Mutations in a nanobody against a Chloroflexota histidine kinase protein

The target was the signal transduction histidine kinase internal region domain-containing protein from Chloroflexota.

Target sequence: MFRYALAGSERGQVPLEEELSFVDDYLEIEHARFGERLQITRDIDPQALSVPVPSLILQPLVENAVRHSHGEDGRVALDIRVEVVDEGVRITVADQGPGMPPGYRIGDSPGHGLRNVDERLRKTYGRGLEVRVNEPRGTAVIIFISA

Starting nanobody, numbered sequentially along the chain: QVQLQESGGGLVQAGGSLRLSCAASGNVFRILLAGWYRQAPGKERELVASIFKSGSTDYADSVKGRFTISRDNAKNTVYLQMNSLKPEDTAVYYCAALVLYLPDPETLDPAIEMYWGQGTQVTVSS

The two are predicted to dock like this:
């Protein structure tokens, strides 16, 4: 499905600003669904907004976080961070859910979207998703976009 | 369930113009990204033009200056204006769109999926 999405030119990528706008539209609906139980924070370096990224590279991470990171009280806390680093752009989607099992690997995901993103990143940049423990709890999923 | 329906294809003489339309139906909240692809006999499907939610556009080199993609958000419709048509433009043209929609409107559980139309034939005679 995503393999065919608008990938016919050398510009099979979108500015990060467009991808973030897709995420905002998605979260607008989720916020109507969950109300105050959905809390989203953003820390986005504006210098990264024009950086080209593969379309739908960020959206699956956000969908995964919303669907699978419910806390004990049914709350979802989501943090989206975009940082310019020496080697490019680092994008982090972090939640405060139950966290990943010990020894978790992307290939072990029952998911669907995360595996596809990992494969696309490896193909495009030679480097897949990173998954880490978030503090104080939850999961952080990290995308690296090299320049 | 979302469906994309293309229209506006047909037979035209070289130098002529056609306007293709792609209408999205179903519980569509928003078209996030859309494009037109074409496939000539014996060839691979290729991206012709794309348009973002912002209105930004991208075109294949072979159609730049001749084709214009546009959208009408109120009608959930995407258009391809094709001018100065050449026999080499003969192909089946497919609409594709990344759609934010509600599979079950009672649950407000959004989904984002890529959809394709069934295609519309464009034939340019010399």

Structures and outcomes alike were computed rather than measured, with each effect judged by comparing predicted interfaces.

Trial 1. The binder mutations were phenylalanine 29 to tyrosine in CDR1 and serine 54 to histidine in CDR2. Phe29 had rested against target Ile29, and Ser54 had hydrogen-bonded to target Glu18. Computed against the starting design, the outcome was about flat for binding, so the start remained the working design. Tyr29 kept the packing and added a hydrogen bond to target Glu28, while His54 bonded to target Ser21 instead. These polar changes probably offered little net gain.

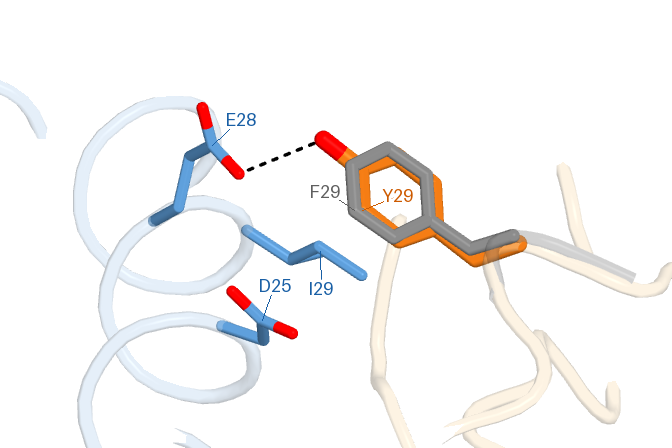
Phenylalanine 29 to tyrosine, with the old side chain gray, the new one orange, and target Asp25, Glu28 and Ile29 blue. The close-ups each come from a single predicted structure, whose polar contacts are dashed; some don't hold up in repeat predictions, and the text doesn't count them.

Trial 2. The mutations were arginine 30 to histidine in CDR1 and aspartate 58 to tryptophan in CDR2. Arg30 had formed a salt bridge with target Asp25, and Asp58 had grazed target Ser9. The comparison suggested essentially unchanged binding, and neither mutation was kept. His30 hydrogen-bonded to target Asp25, while Trp58 lay against target Gly8 and bonded to its backbone, possibly offsetting the lost salt bridge.

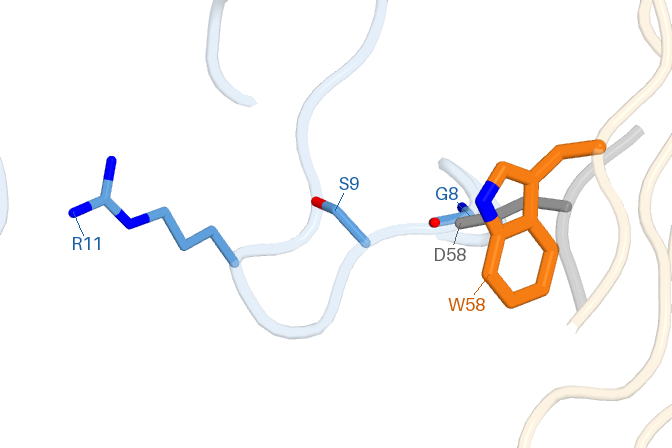
Aspartate 58 to tryptophan, with target Gly8, Ser9 and Arg11.

Trial 3. Serine 56 to arginine in CDR2 was paired with leucine 100 to serine in CDR3. Ser56 had scarcely reached target Glu18, whereas Leu100 had packed against Asp25, Tyr26 and Ile29 on a target helix. This variant was expected to bind far more weakly than the working design and was dropped. It could not be placed reliably on the target. A small polar serine may have left the helix's hydrophobic face uncovered, although the arginine could also have contributed.

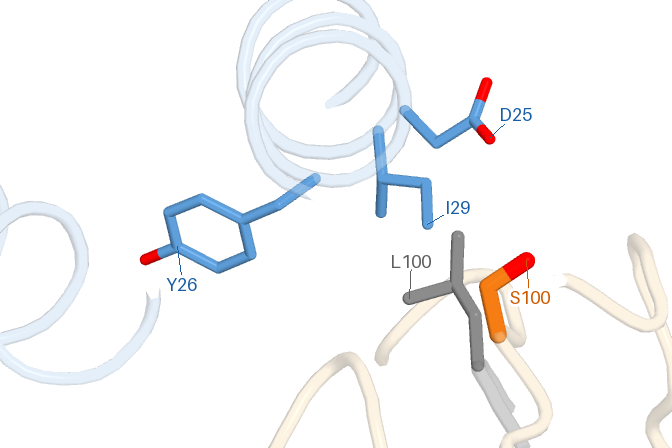
Leucine 100 to serine, with target Asp25, Tyr26 and Ile29.

Trial 4. Arginine 30 to leucine and aspartate 58 to glutamate replaced the binder's salt-bridge partner for target Asp25 and its faint contact with target Ser9. The computed effect on binding was roughly neutral, and the working design stood. Leu30 only brushed target Asp25, Glu58 found no lasting partner, and binder Ser54 lost its hydrogen bond to target Glu18. Neither that bond nor the salt bridge appeared essential.

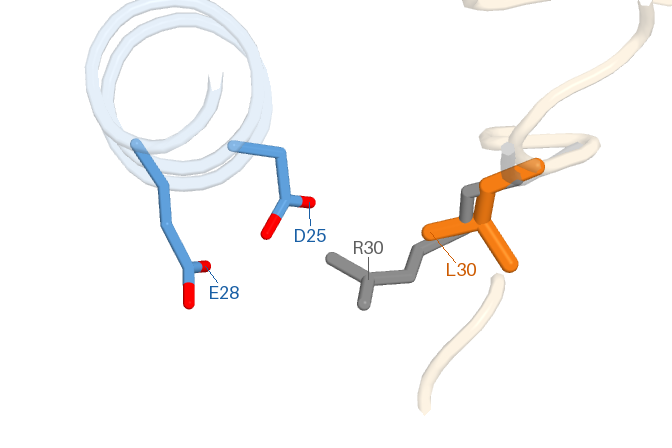
Arginine 30 to leucine, with target Asp25 and Glu28.

Trial 5. Both mutations lay in CDR1: arginine 30 to lysine and leucine 33 to phenylalanine. Arg30 had paired with target Asp25, and Leu33 had lightly touched target Leu6 and Phe22. Modelling suggested about the same binding, so neither was adopted. Lys30 preserved the positive charge and the salt bridge. Phe33 merely skimmed target Tyr4, so its larger ring apparently added little useful packing.

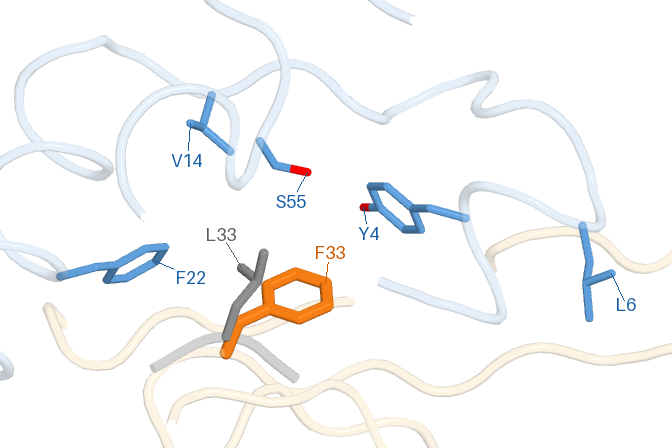
Leucine 33 to phenylalanine, with target Tyr4, Leu6, Val14, Phe22 and Ser55.

Trial 6. Phenylalanine 29 to valine was combined with proline 110 to tyrosine in CDR3. Phe29 had contacted target Ile29. Pro110 had nestled against target Tyr26, Ile29 and Glu30, with its backbone hydrogen-bonded to target Arg67. Expected binding was far weaker than the working design's, and the pair was discarded. No trustworthy bound arrangement emerged. Tyrosine may have been too bulky for the proline's site, but its effect could not be separated from the valine's.

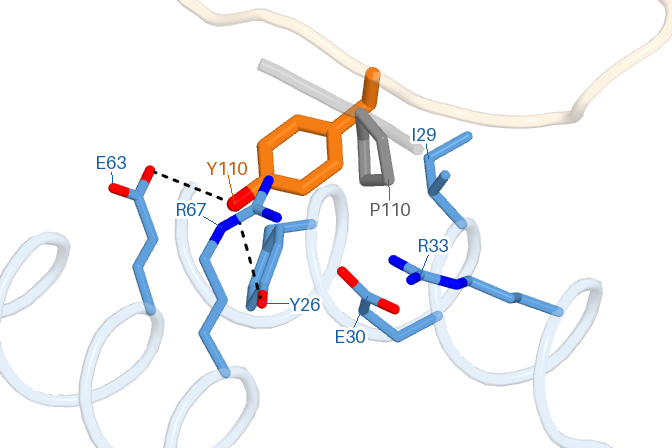
Proline 110 to tyrosine, with target Tyr26, Ile29, Glu30, Arg33, Glu63 and Arg67.

Trial 7. The CDR3 mutations were leucine 102 to histidine and isoleucine 112 to phenylalanine. Leu102 had leaned on target Ile29, and Ile112 on target Tyr26 and Gln59. Computed against the working design, the outcome was strongly negative for binding, and neither was kept. The complex was too uncertain to assign contacts. A polar histidine beside a hydrophobic patch, or a rigid ring crowding the isoleucine's site, could have been responsible.

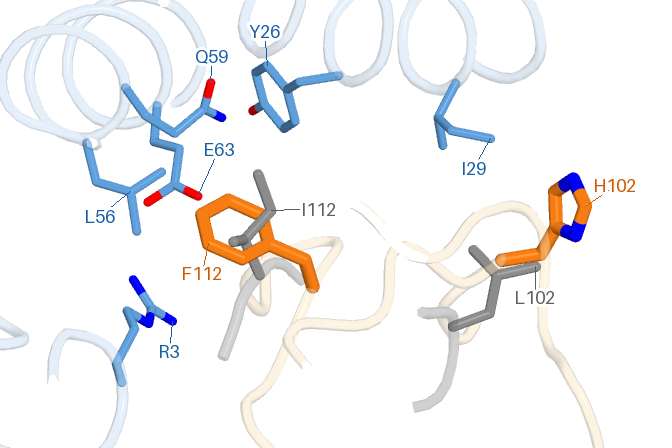
Isoleucine 112 to phenylalanine and leucine 102 to histidine, with target Tyr26, Ile29, Leu56 and Gln59.

Trial 8. Leucine 32 to isoleucine in CDR1 accompanied aspartate 109 to threonine in CDR3. Leu32 had packed against target Phe22 and Asp25. Asp109 had formed salt bridges with target Arg33 and Arg67, despite lying near the target's negatively charged Glu30. The prediction suggested poorer binding, and the working design was retained. The binder shifted, bringing its Phe52 against target Ser55 and its Met114 against target Arg3. Ile32 kept only target Phe22, while Thr109 touched and hydrogen-bonded to target Arg33. Lost charge pairing or reduced packing at position 32 may have outweighed the new contacts.

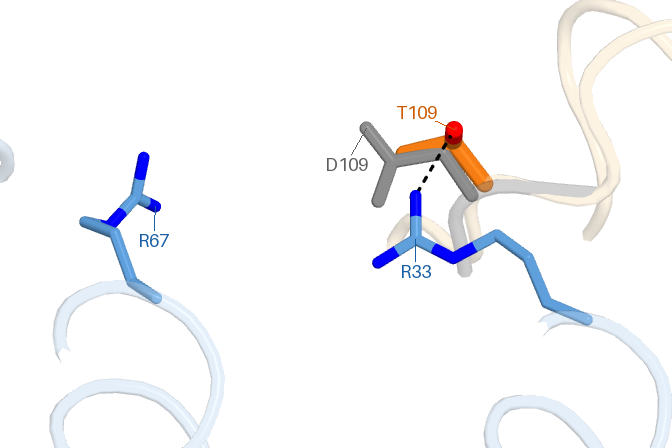
Aspartate 109 to threonine, with target Arg33 and Arg67.

Trial 9. Leucine 100 to serine was paired with glutamate 113 to valine, also in CDR3. Leu100 had covered target Asp25, Tyr26 and Ile29, while Glu113 had made no consistent contact. Binding was expected to be much weaker than the working design's, and the variant was set aside. Its position on the target was unresolved. Together with trial 3, this pointed to lost Leu100 packing as the likely cause, though the serine was never tried alone.

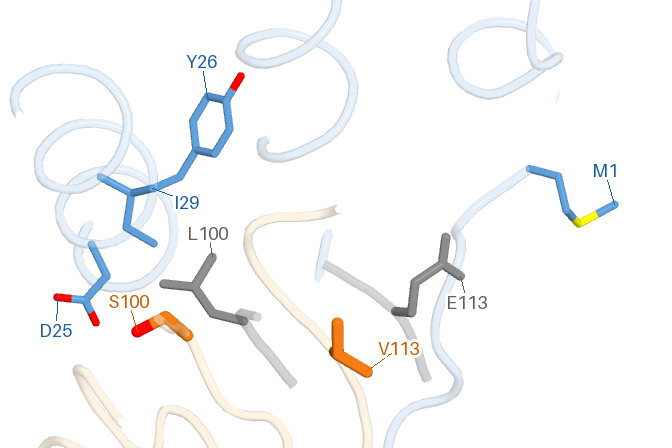
Leucine 100 to serine and glutamate 113 to valine, with target Met1, Asp25, Tyr26 and Ile29.

Trial 10. The CDR3 mutations were leucine 98 to isoleucine and proline 110 to glycine. Leu98 had touched target Leu56, and Pro110 had sat against target Tyr26, Ile29 and Glu30. The computed outcome was positive for binding, and both entered the working design. Ile98 reached target Phe22 as well as Leu56. Gly110 gave up the proline's packing, but its backbone hydrogen-bonded to target Glu30 in addition to Arg67. The binder shifted, settling its Leu33 and Ile112 onto target Phe22 and losing the bond from its Ser54 to target Glu18. Fuller burial of target Phe22 plausibly explained the gain, which could not be assigned to either mutation alone.

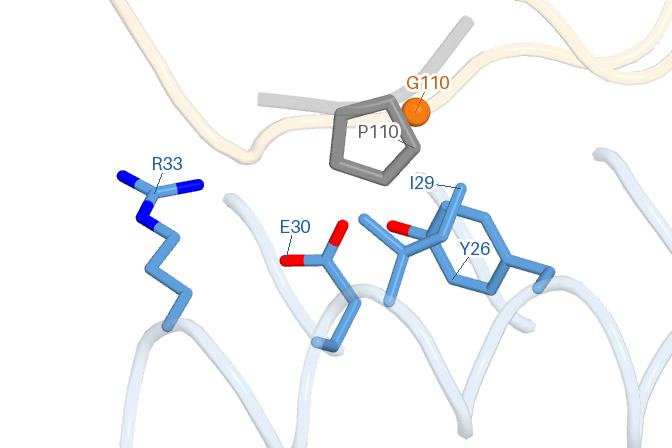
Proline 110 to glycine, with target Tyr26, Ile29, Glu30 and Arg33.

Trial 11. Phenylalanine 29 to tyrosine was combined with methionine 114 to isoleucine in CDR3. Phe29 had rested on target Ile29, and Met114 by then only grazed target Leu56. Modelling suggested better binding, and both were carried forward. Tyr29 added a hydrogen bond to target Glu28, and Ile114 packed against target Ala7 and Leu56. Binder Leu47 and Phe52 gained contact with target Ala5 and Phe22, respectively, and binder Ser50 bonded to the backbone of target Tyr4. Since the pair containing Tyr29 had been neutral in trial 1, snugger packing by the branched isoleucine seemed the likelier contributor, though the backgrounds differed.

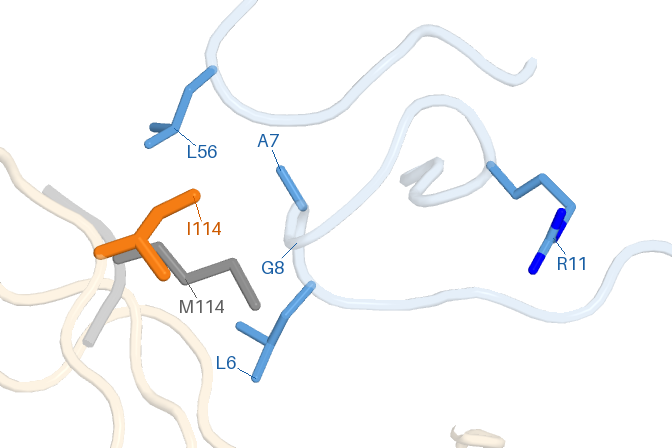
Methionine 114 to isoleucine, with target Leu6, Ala7, Gly8, Arg11 and Leu56.

Trial 12. The mutations were arginine 30 to asparagine and isoleucine 112 to phenylalanine. Arg30 had formed salt bridges with target Asp25 and Glu28. Ile112 had fitted among target Phe22, Leu56 and Gln59, its backbone bonded to target Glu63. The variant was expected to bind far more weakly than the working design and was not kept. No dependable complex was obtained. Position 30 had tolerated other replacements, and Phe112 had also featured in trial 7, so crowding by the ring was the more plausible explanation.

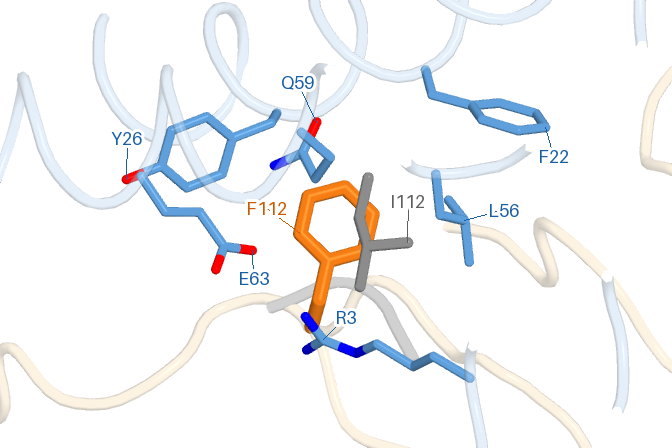
Isoleucine 112 to phenylalanine, with target Phe22, Tyr26, Leu56, Gln59 and Glu63.

Trial 13. The CDR3 mutations were proline 103 to isoleucine and glycine 110 to proline. Pro103 had lacked a steady contact, and the Gly110 backbone had bonded to target Glu30 and Arg67. Computed against the working design, the result was positive for binding, and both were adopted. Pro110 traded those bonds for packing against target Tyr26, Ile29, Glu30 and Arg33, while Ile103 stayed unengaged. The backbones of binder Thr107 and Leu108 gained hydrogen bonds to target Arg33, and binder Ile114 reached target Leu6, although binder Tyr29 and Ser50 lost their hydrogen bonds. Restored packing probably helped, but removing Pro103 may also have let the loop settle differently.

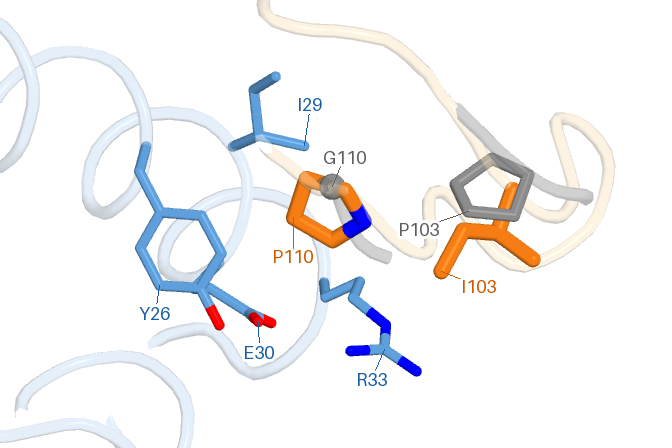
Glycine 110 to proline and proline 103 to isoleucine, with target Tyr26, Ile29, Glu30 and Arg33.

Trial 14. Alanine 96 to glycine and aspartate 109 to tyrosine were made in CDR3. Ala96 had brushed target Leu6, and Asp109 had formed a salt bridge with target Arg33 close to target Glu30. The comparison suggested little change in binding, and neither was kept. Gly96 still skimmed target Leu6, which binder Trp116 now contacted, and Tyr109 lay against target Arg33 and Arg67. New packing and relief of charge repulsion may have balanced the lost salt bridge.

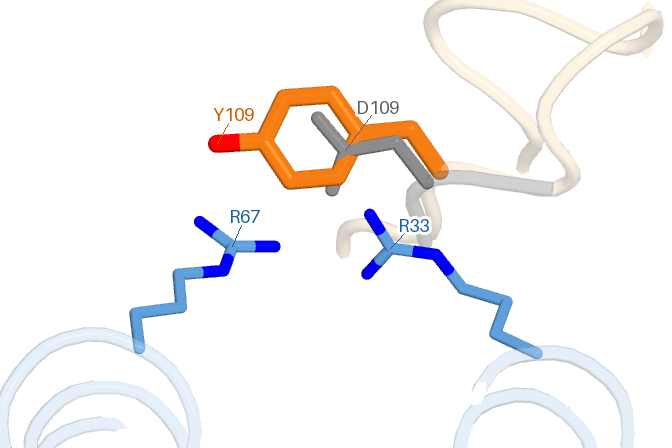
Aspartate 109 to tyrosine, with target Arg33 and Arg67.

Trial 15. The CDR3 mutations were threonine 107 to tryptophan and isoleucine 112 to asparagine. The Thr107 backbone had bonded to target Arg33, and Ile112 had packed among target Phe22, Leu56 and Gln59. Expected binding was far weaker than the working design's, and both were dropped. The variant had no credible placement on the target. A polar amide probably suited this largely hydrophobic site poorly, though the bulky tryptophan could also have disturbed the loop.

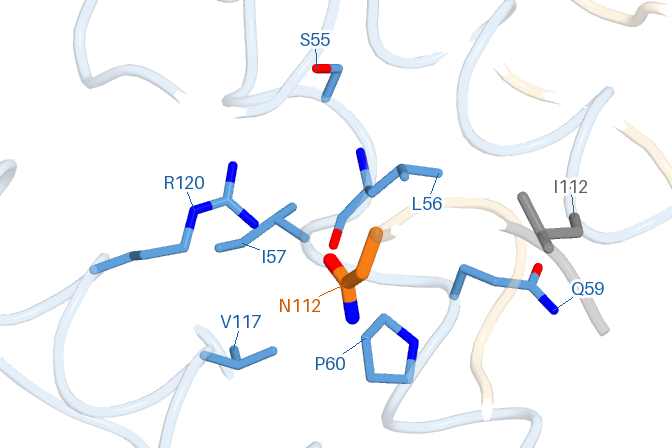
Isoleucine 112 to asparagine, overlaid on the working design's pose, with target Ser55, Leu56, Ile57, Gln59 and Pro60.

The best design overall came from trial 13. It differed from the start by phenylalanine 29 to tyrosine, leucine 98 to isoleucine, proline 103 to isoleucine and methionine 114 to isoleucine. Its predicted binding was far better than the starting design's, and its interface was modelled with confidence.

Final sequence: QVQLQESGGGLVQAGGSLRLSCAASGNVYRILLAGWYRQAPGKERELVASIFKSGSTDYADSVKGRFTISRDNAKNTVYLQMNSLKPEDTAVYYCAAIVLYLIDPETLDPAIEIYWGQGTQVTVSS

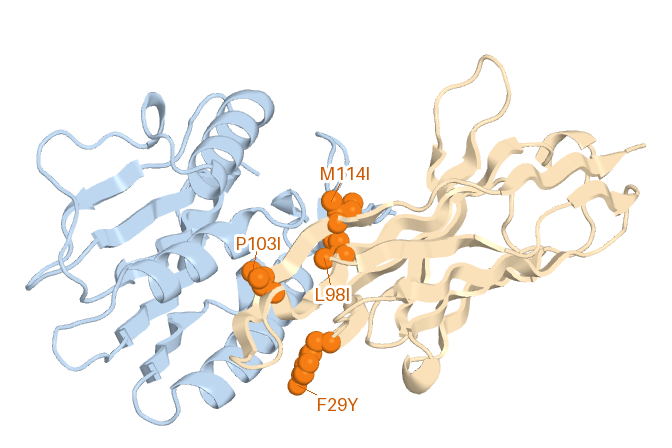
The whole final complex, with the target pale blue, the binder pale orange and the side chains that differ from the start as orange spheres.

The predictions favored hydrophobic coverage of the target helix bearing Phe22, Tyr26 and Ile29, along with nearby Leu56 and Leu6. Binder Leu100 and Ile112 appeared central, supported by Leu32, Leu33, Phe52 and Leu102. Isoleucines at binder positions 98 and 114 each arrived in an improved pair. Binder position 110 suited a compact residue, with proline in the best design and glycine also accommodated.

Around this core, binder Arg30 and Lys53 met target Asp25, while binder Asp109 and the neighboring backbone held target Arg33. Charge looked negotiable at positions 30 and 109, since leucine and tyrosine, respectively, appeared there in variants with about unchanged predicted binding. The predictions strongly disfavored binders with serine at 100, tyrosine at 110, or phenylalanine or asparagine at 112. Because every mutation came with a partner, these preferences remained inferences, but together they favored close-fitting aliphatic side chains at those positions over polar or aromatic ones.